# Designing a helical minibinder against the JIP1 PID domain

The target is the PID domain of human C-Jun-amino-terminal kinase-interacting protein 1 (JIP1), a scaffold protein in JNK signalling. The site consists mainly of one helix and the loop that follows it.

Target sequence: SDWVDQFRVKFLGSVQVPYHKGNDVLCAAMQKIATTRRLTVHFNPPSSCVLEISVRGVKIGVKADDSQEAKGNKCSHFFQLKNISFCGYHPKNNKYFGFITKHPADHRFACHVFVSEDSTKALAESVGRAFQQFYKQFVE

The starting binder has 67 residues and faces this site with two helices.

Starting sequence: MSLLEEYLRNLRNSYEAFKEILGEAFENAGSMSREELEREVRTIQEAYKIAKEQILDNYLAKRRAAQ

On the target, the helical part of the site runs from Q31 to T40, and the loop includes H42, F43 and N44. Below, target residues are labelled as such, and all others belong to the binder. Each round mutates the parent sequence, meaning the best design so far, and is compared with it. All structures and binding outcomes here come from computational prediction, not measurement.

## Round 1

What does S14W + I50W, placing a tryptophan on each helix, do to predicted binding?

Result: The modelled interaction gets weaker. In the parent sequence, S14 hydrogen bonds to the backbone of target L39, and I50 rests against target K32 and T36. The mutant cannot be placed reliably, perhaps because one or both bulky rings do not fit. Neither is kept.

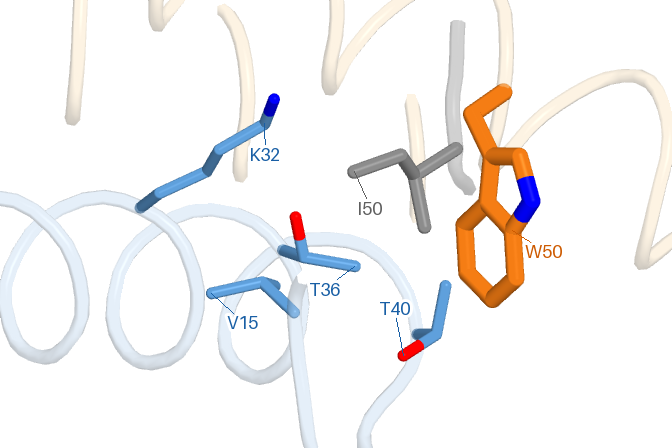
I50W beside target V15, K32, T36 and T40, with the old side chain gray, the new one orange and target residues blue. Each close-up shows one of several predicted models, with close polar atoms joined by dashes; the text follows the consensus of the predictions, so the two can differ.

## Round 2

How does I21P + A47T fare?

Result: It is a far poorer predicted binder and is dropped. Before mutation, I21 on helix 1 meets target T35, R38 and L39, while A47 on helix 2 sits against target T35 and T36. Afterwards, no dependable binding arrangement emerges. Proline may distort its helix, and branched threonine may crowd a close fit.

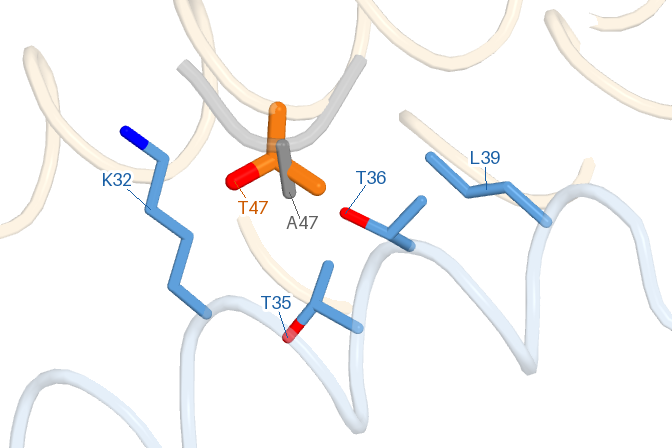
A47T among target K32, T35, T36 and L39.

## Round 3

Is N10D + A17W + T43Q + Y48V expected to help or hurt?

Result: It is expected to hurt greatly, so the parent sequence stays. Originally N10 grazes target F43, A17 grazes target R38 and L39, T43 contacts target K32, and Y48 contacts target L39. The mutant's position on the target is uncertain, so its contacts cannot identify the cause.

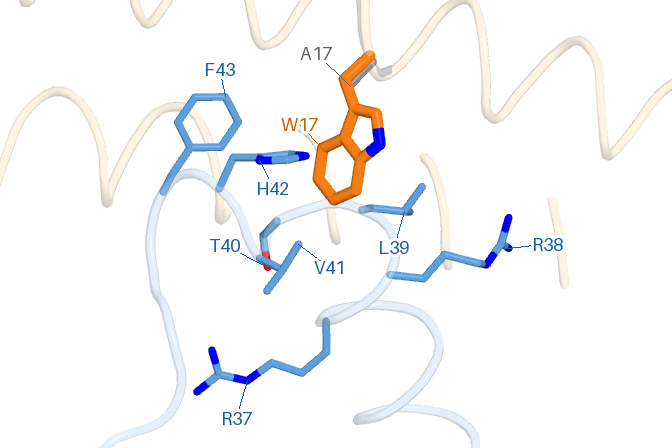
A17W near target R37 through F43, with the old binder overlaid on the new pose.

## Round 4

What follows from K and M substitutions in N13K + I50M?

Result: The modelled interaction gets stronger, and both mutations are carried forward. On helix 1, position 13 shifts from target H42 to target V41. On helix 2, position 50 keeps target K32 and exchanges target T36 for target V15. Flexible methionine may follow this surface better than branched isoleucine, although the lysine could also be responsible.

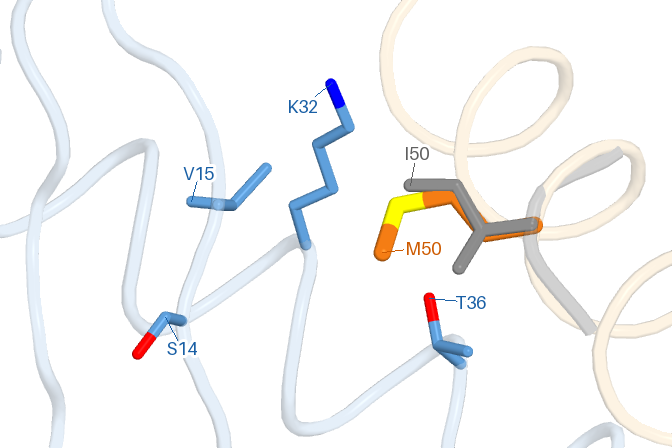
I50M with target S14, V15, K32 and T36.

## Round 5

How does S14T + Q54E compare with the parent sequence?

Result: It is a far better predicted binder, and both mutations are kept. T14 preserves the hydrogen bond to the backbone of target L39, and now also packs against that leucine and hydrogen bonds to target H42. Where Q54 leans on target T40, E54 forms a salt bridge with target R37. Threonine's extra methyl and glutamate's negative charge both plausibly contribute.

Elsewhere, N10 gains a backbone hydrogen bond with target H42, A17 settles against target L39, and M50 trades target V15 for target I33. The gain comes despite losing the salt bridge from E46 to target K32 and the packing of Y48 against target L39.

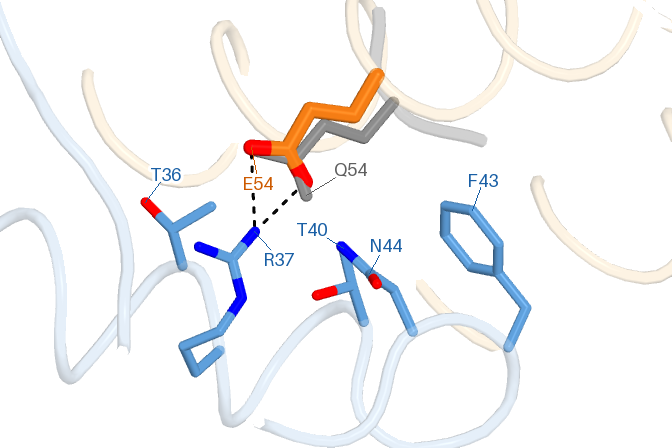
Q54E surrounded by target T36, R37, T40, F43 and N44.

## Round 6

What is the effect of Y15G + A17M + N58I + Y59H?

Result: The set is expected to help, and all four join the parent sequence. Positions 17 and 58 keep their partners, target L39 and F43 respectively, but offer more nonpolar surface, which may suit those hydrophobic side chains. Positions 15 and 59 have no lasting target contact before or after. N10 loses its packing against target H42 but retains the hydrogen bond.

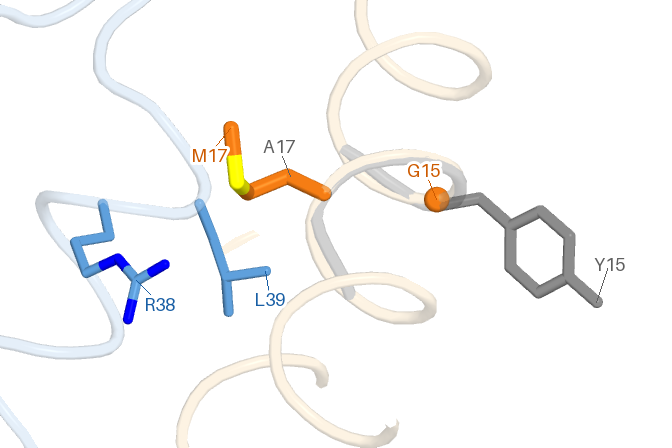
A17M and Y15G, shown with target R38 and L39.

## Round 7

Does N10Q + E40M change the modelled interaction?

Result: It gets slightly weaker, and the pair is dropped. Q10 still meets target F43, but the hydrogen bonds from positions 10 and 14 to target H42 disappear. M40 only brushes target Q31, to which E40 hydrogen bonds. These lost polar contacts may account for the small cost.

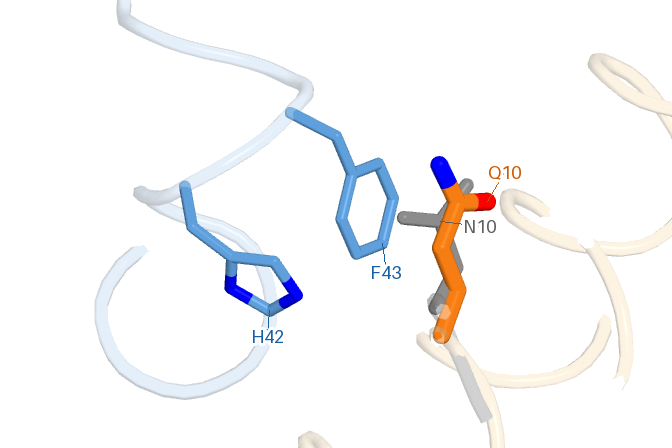
N10Q next to target H42 and F43.

## Round 8

What happens with E46D + M50Q, both on helix 2?

Result: Predicted binding gets much weaker, and neither is kept. D46 makes fuller contact with target K32 than E46 does. Q50 stays on target T36 but gives up target I33, and N10 and T14 lose their hydrogen bonds to target H42. A polar amide is probably a poor substitute for methionine beside isoleucine, though the aspartate may share the blame.

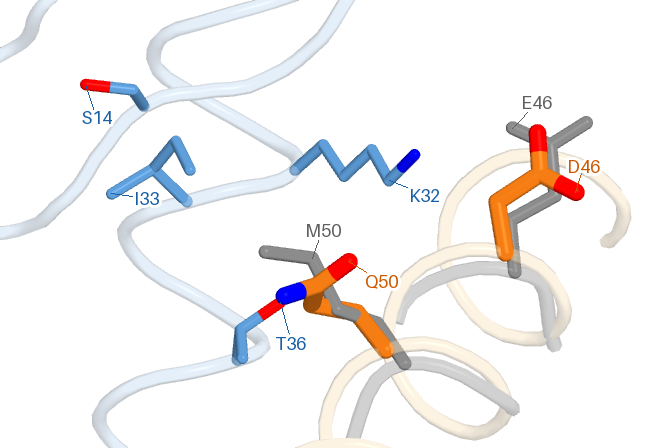
M50Q and E46D with target S14, K32, I33 and T36.

## Round 9

Where does E24Y + E46D + M50T + I55M leave the design?

Result: This is a poorer predicted binder, so the parent sequence stands. Y24 forfeits the salt bridge to target R38, and shorter T50 reaches target T36 but not target I33. D46 has no lasting contact, while M55 keeps target F43. Helix 1 also loses some packing against target T35 and L39. New contacts with the target loop apparently fail to compensate.

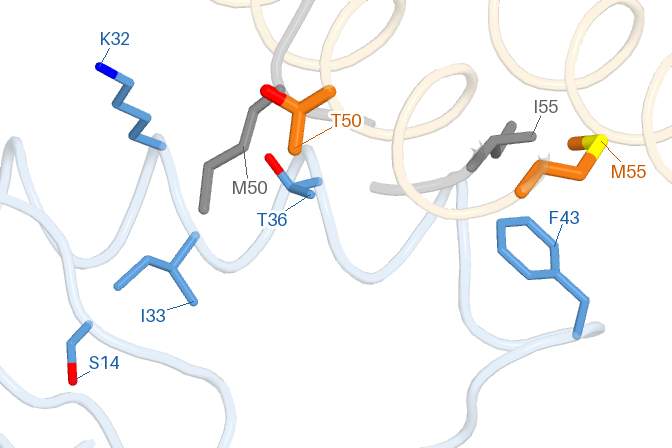
M50T and I55M with target K32, I33, T36 and F43.

## Round 10

What do two leucines, N10L + A51L, do?

Result: They are expected to hurt badly and are discarded. In the parent sequence, N10 engages target H42 and F43, and A51 lies against target L39. The mutant has no trustworthy placement. One possibility is that position 51 has room only for a small side chain.

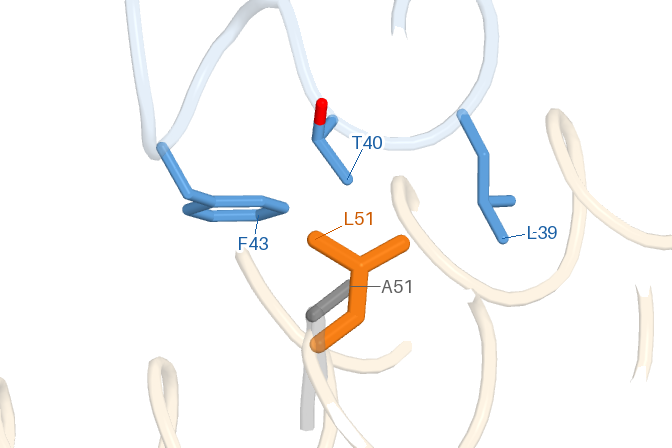
A51L near target L39, T40 and F43, with the old binder overlaid on the new pose.

## Round 11

How does the design respond to T14W + E40H?

Result: The modelled interaction gets far weaker, and both are rejected. The mutations replace T14, which engages target L39 and H42, and E40, which engages target Q31. As in round 1, a design containing W14 cannot be placed reliably. This suggests the ring is too large here, although it is never tested alone.

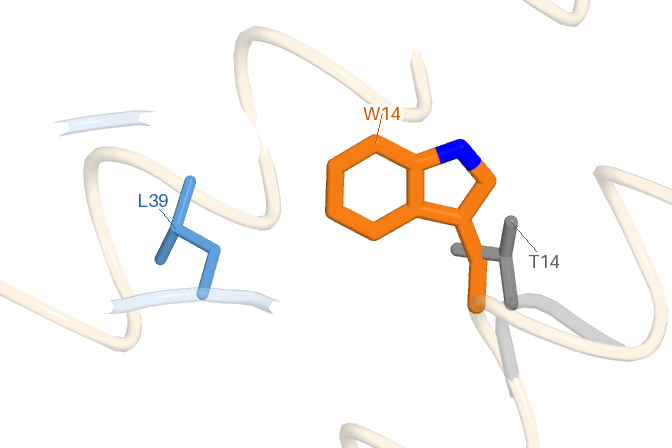
T14W beside target L39, with the old binder overlaid on the new pose.

## Round 12

What comes of M17Y + I21L + Y48F + I58F?

Result: Predicted binding is about unchanged, and the parent sequence is retained. Y17 spreads across target L39, V41 and H42, whereas L21 keeps target L39 but loses target T35 and R38. F48 still only grazes target L39, and F58 maintains contact with target F43. Gains and losses may roughly cancel.

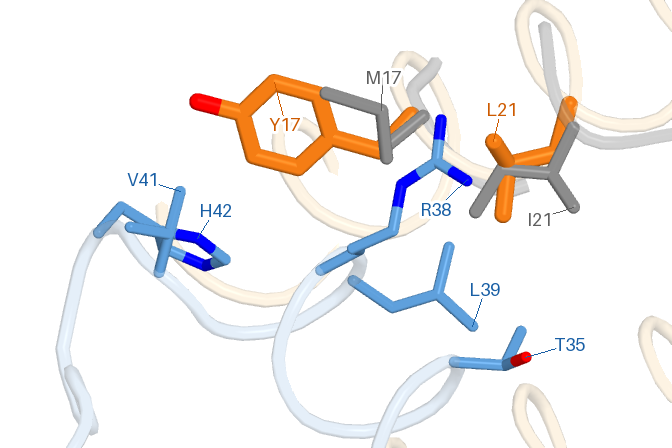
M17Y and I21L with target T35, R38, L39, V41 and H42.

## Round 13

Is K13F + T14A + A25V + E54Q a better or poorer predicted binder?

Result: It is a poorer one and is not kept. F13 covers target L39, V41, H42 and F43, where K13 meets only target H42. However, A14 loses both hydrogen bonds, and Q54 replaces the salt bridge to target R37 with a hydrogen bond to target N44. Position 25 remains without a steady partner. Broader aromatic contact does not seem to repay the polar losses.

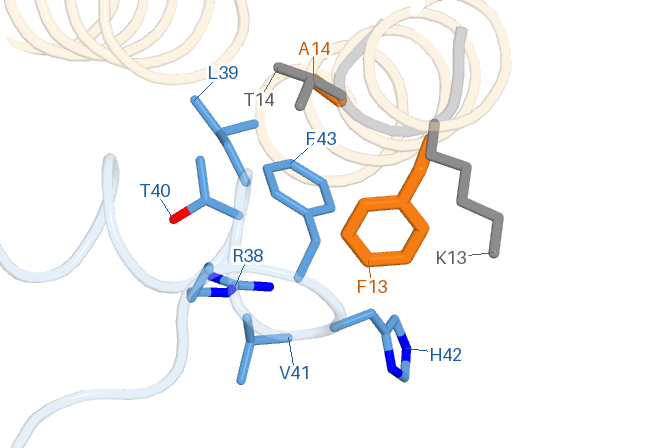
K13F and T14A along target R38 through F43.

## Round 14

What is predicted for N10K + T14A + M17S + E54I?

Result: The modelled interaction weakens, so the set is dropped. K10 keeps target F43 and S17 keeps target L39, but the hydrogen bonds at positions 10 and 14 vanish. Uncharged I54 cannot pair with target R37 and merely skims target T36, T40 and N44. As in round 13, T14A accompanies the loss of E54, so their costs cannot be separated.

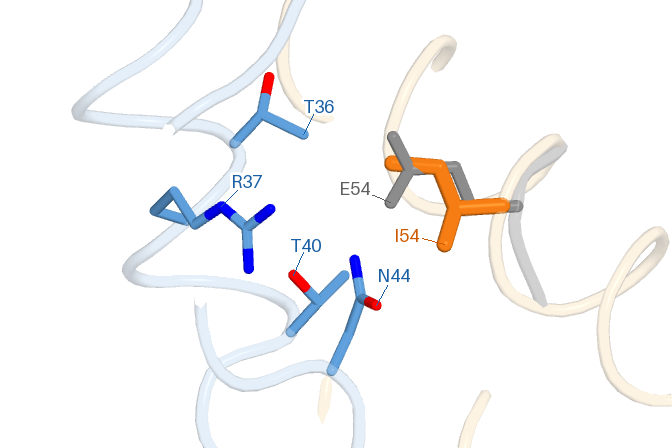
E54I among target T36, R37, T40 and N44.

## Round 15

How does S2T + T14S + G15K + I58F perform?

Result: It is a comparable predicted binder, and the parent sequence stays. S14 retains only the hydrogen bond to the backbone of target L39, and F58 takes over the contact with target F43. Positions 2 and 15 still lack steady contacts. Tolerance of serine hints that E54 supplies much of the gain in round 5, though the background differs.

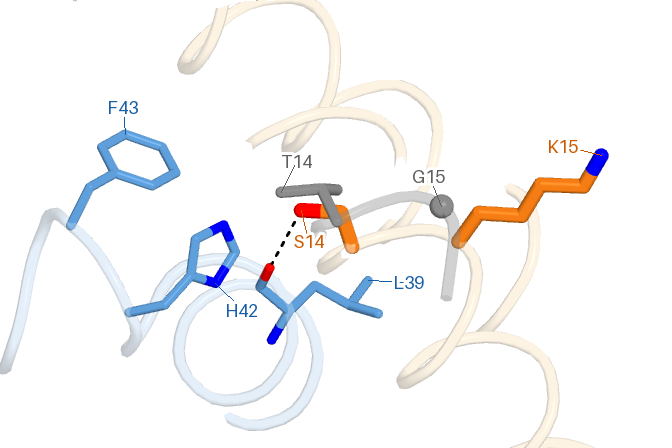
T14S and G15K with target L39, H42 and F43.

## Round 16

What does N10S + T14L do to the modelled interaction?

Result: It stays about level, and neither mutation is adopted. S10 touches target F43 and L14 touches target L39, but the hydrogen bonds from both positions are gone. Those bonds therefore appear dispensable here. Leucine may compensate through hydrophobic contact that alanine is too short to provide.

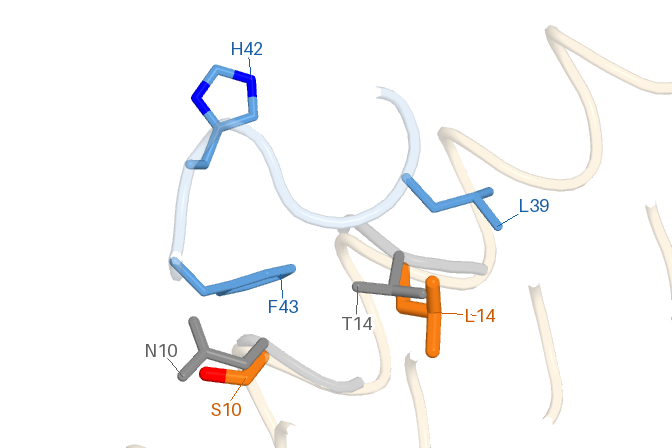
T14L and N10S with target L39, H42 and F43.

## Round 17

How does E38R + I55T affect predicted binding?

Result: Little change is expected, so the parent sequence remains. Binder position 38 has no steady contact with either charge, and T55 still meets target F43, perhaps through its methyl group. T14 loses its hydrogen bond to target H42, while I58, K62 and A65 pick up target N44, E69 and Q68 respectively, with no evident net benefit.

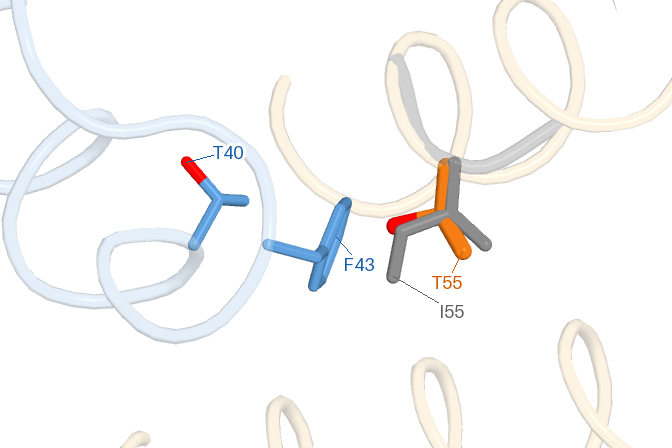
I55T near target T40 and F43, with the old binder overlaid on the new pose.

## The final design

The best design comes from round 6 and is a far better predicted binder than the start, with a confidently modelled interface. It carries N13K + S14T + Y15G + A17M + I50M + Q54E + N58I + Y59H.

Final sequence: MSLLEEYLRNLRKTGEMFKEILGEAFENAGSMSREELEREVRTIQEAYKMAKEEILDIHLAKRRAAQ

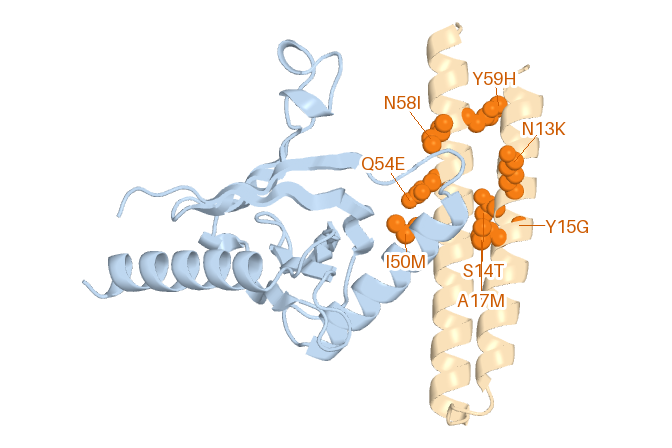
The whole final complex, with the target pale blue, the binder pale orange and side chains that differ from the start as orange spheres.

## What this target wants

The predictions favor nonpolar cover for the target's hydrophobic residues. T14, M17, I21 and A51 surround target L39, I55 and I58 meet target F43, and M50 reaches target I33. Around them, the favored design uses glutamates: E54 pairs with target R37, E24 pairs with target R38, and E40 hydrogen bonds to target Q31. N10 and K13 engage the loop at target H42.

Some variety appears acceptable, including serine or leucine at 14, tyrosine at 17, leucine at 21, threonine at 55 and phenylalanine at 58.

The predictions disfavor designs with tryptophan or alanine at 14, proline at 21, polar residues or tryptophan at 50, a neutral residue at 54, or larger replacements for A47 and A51. Because every round combines mutations, these preferences are inferences. Together they favor small side chains where the helices approach closely, moderate hydrophobic ones over target I33, L39 and F43, and negative charge opposite the target's two arginines.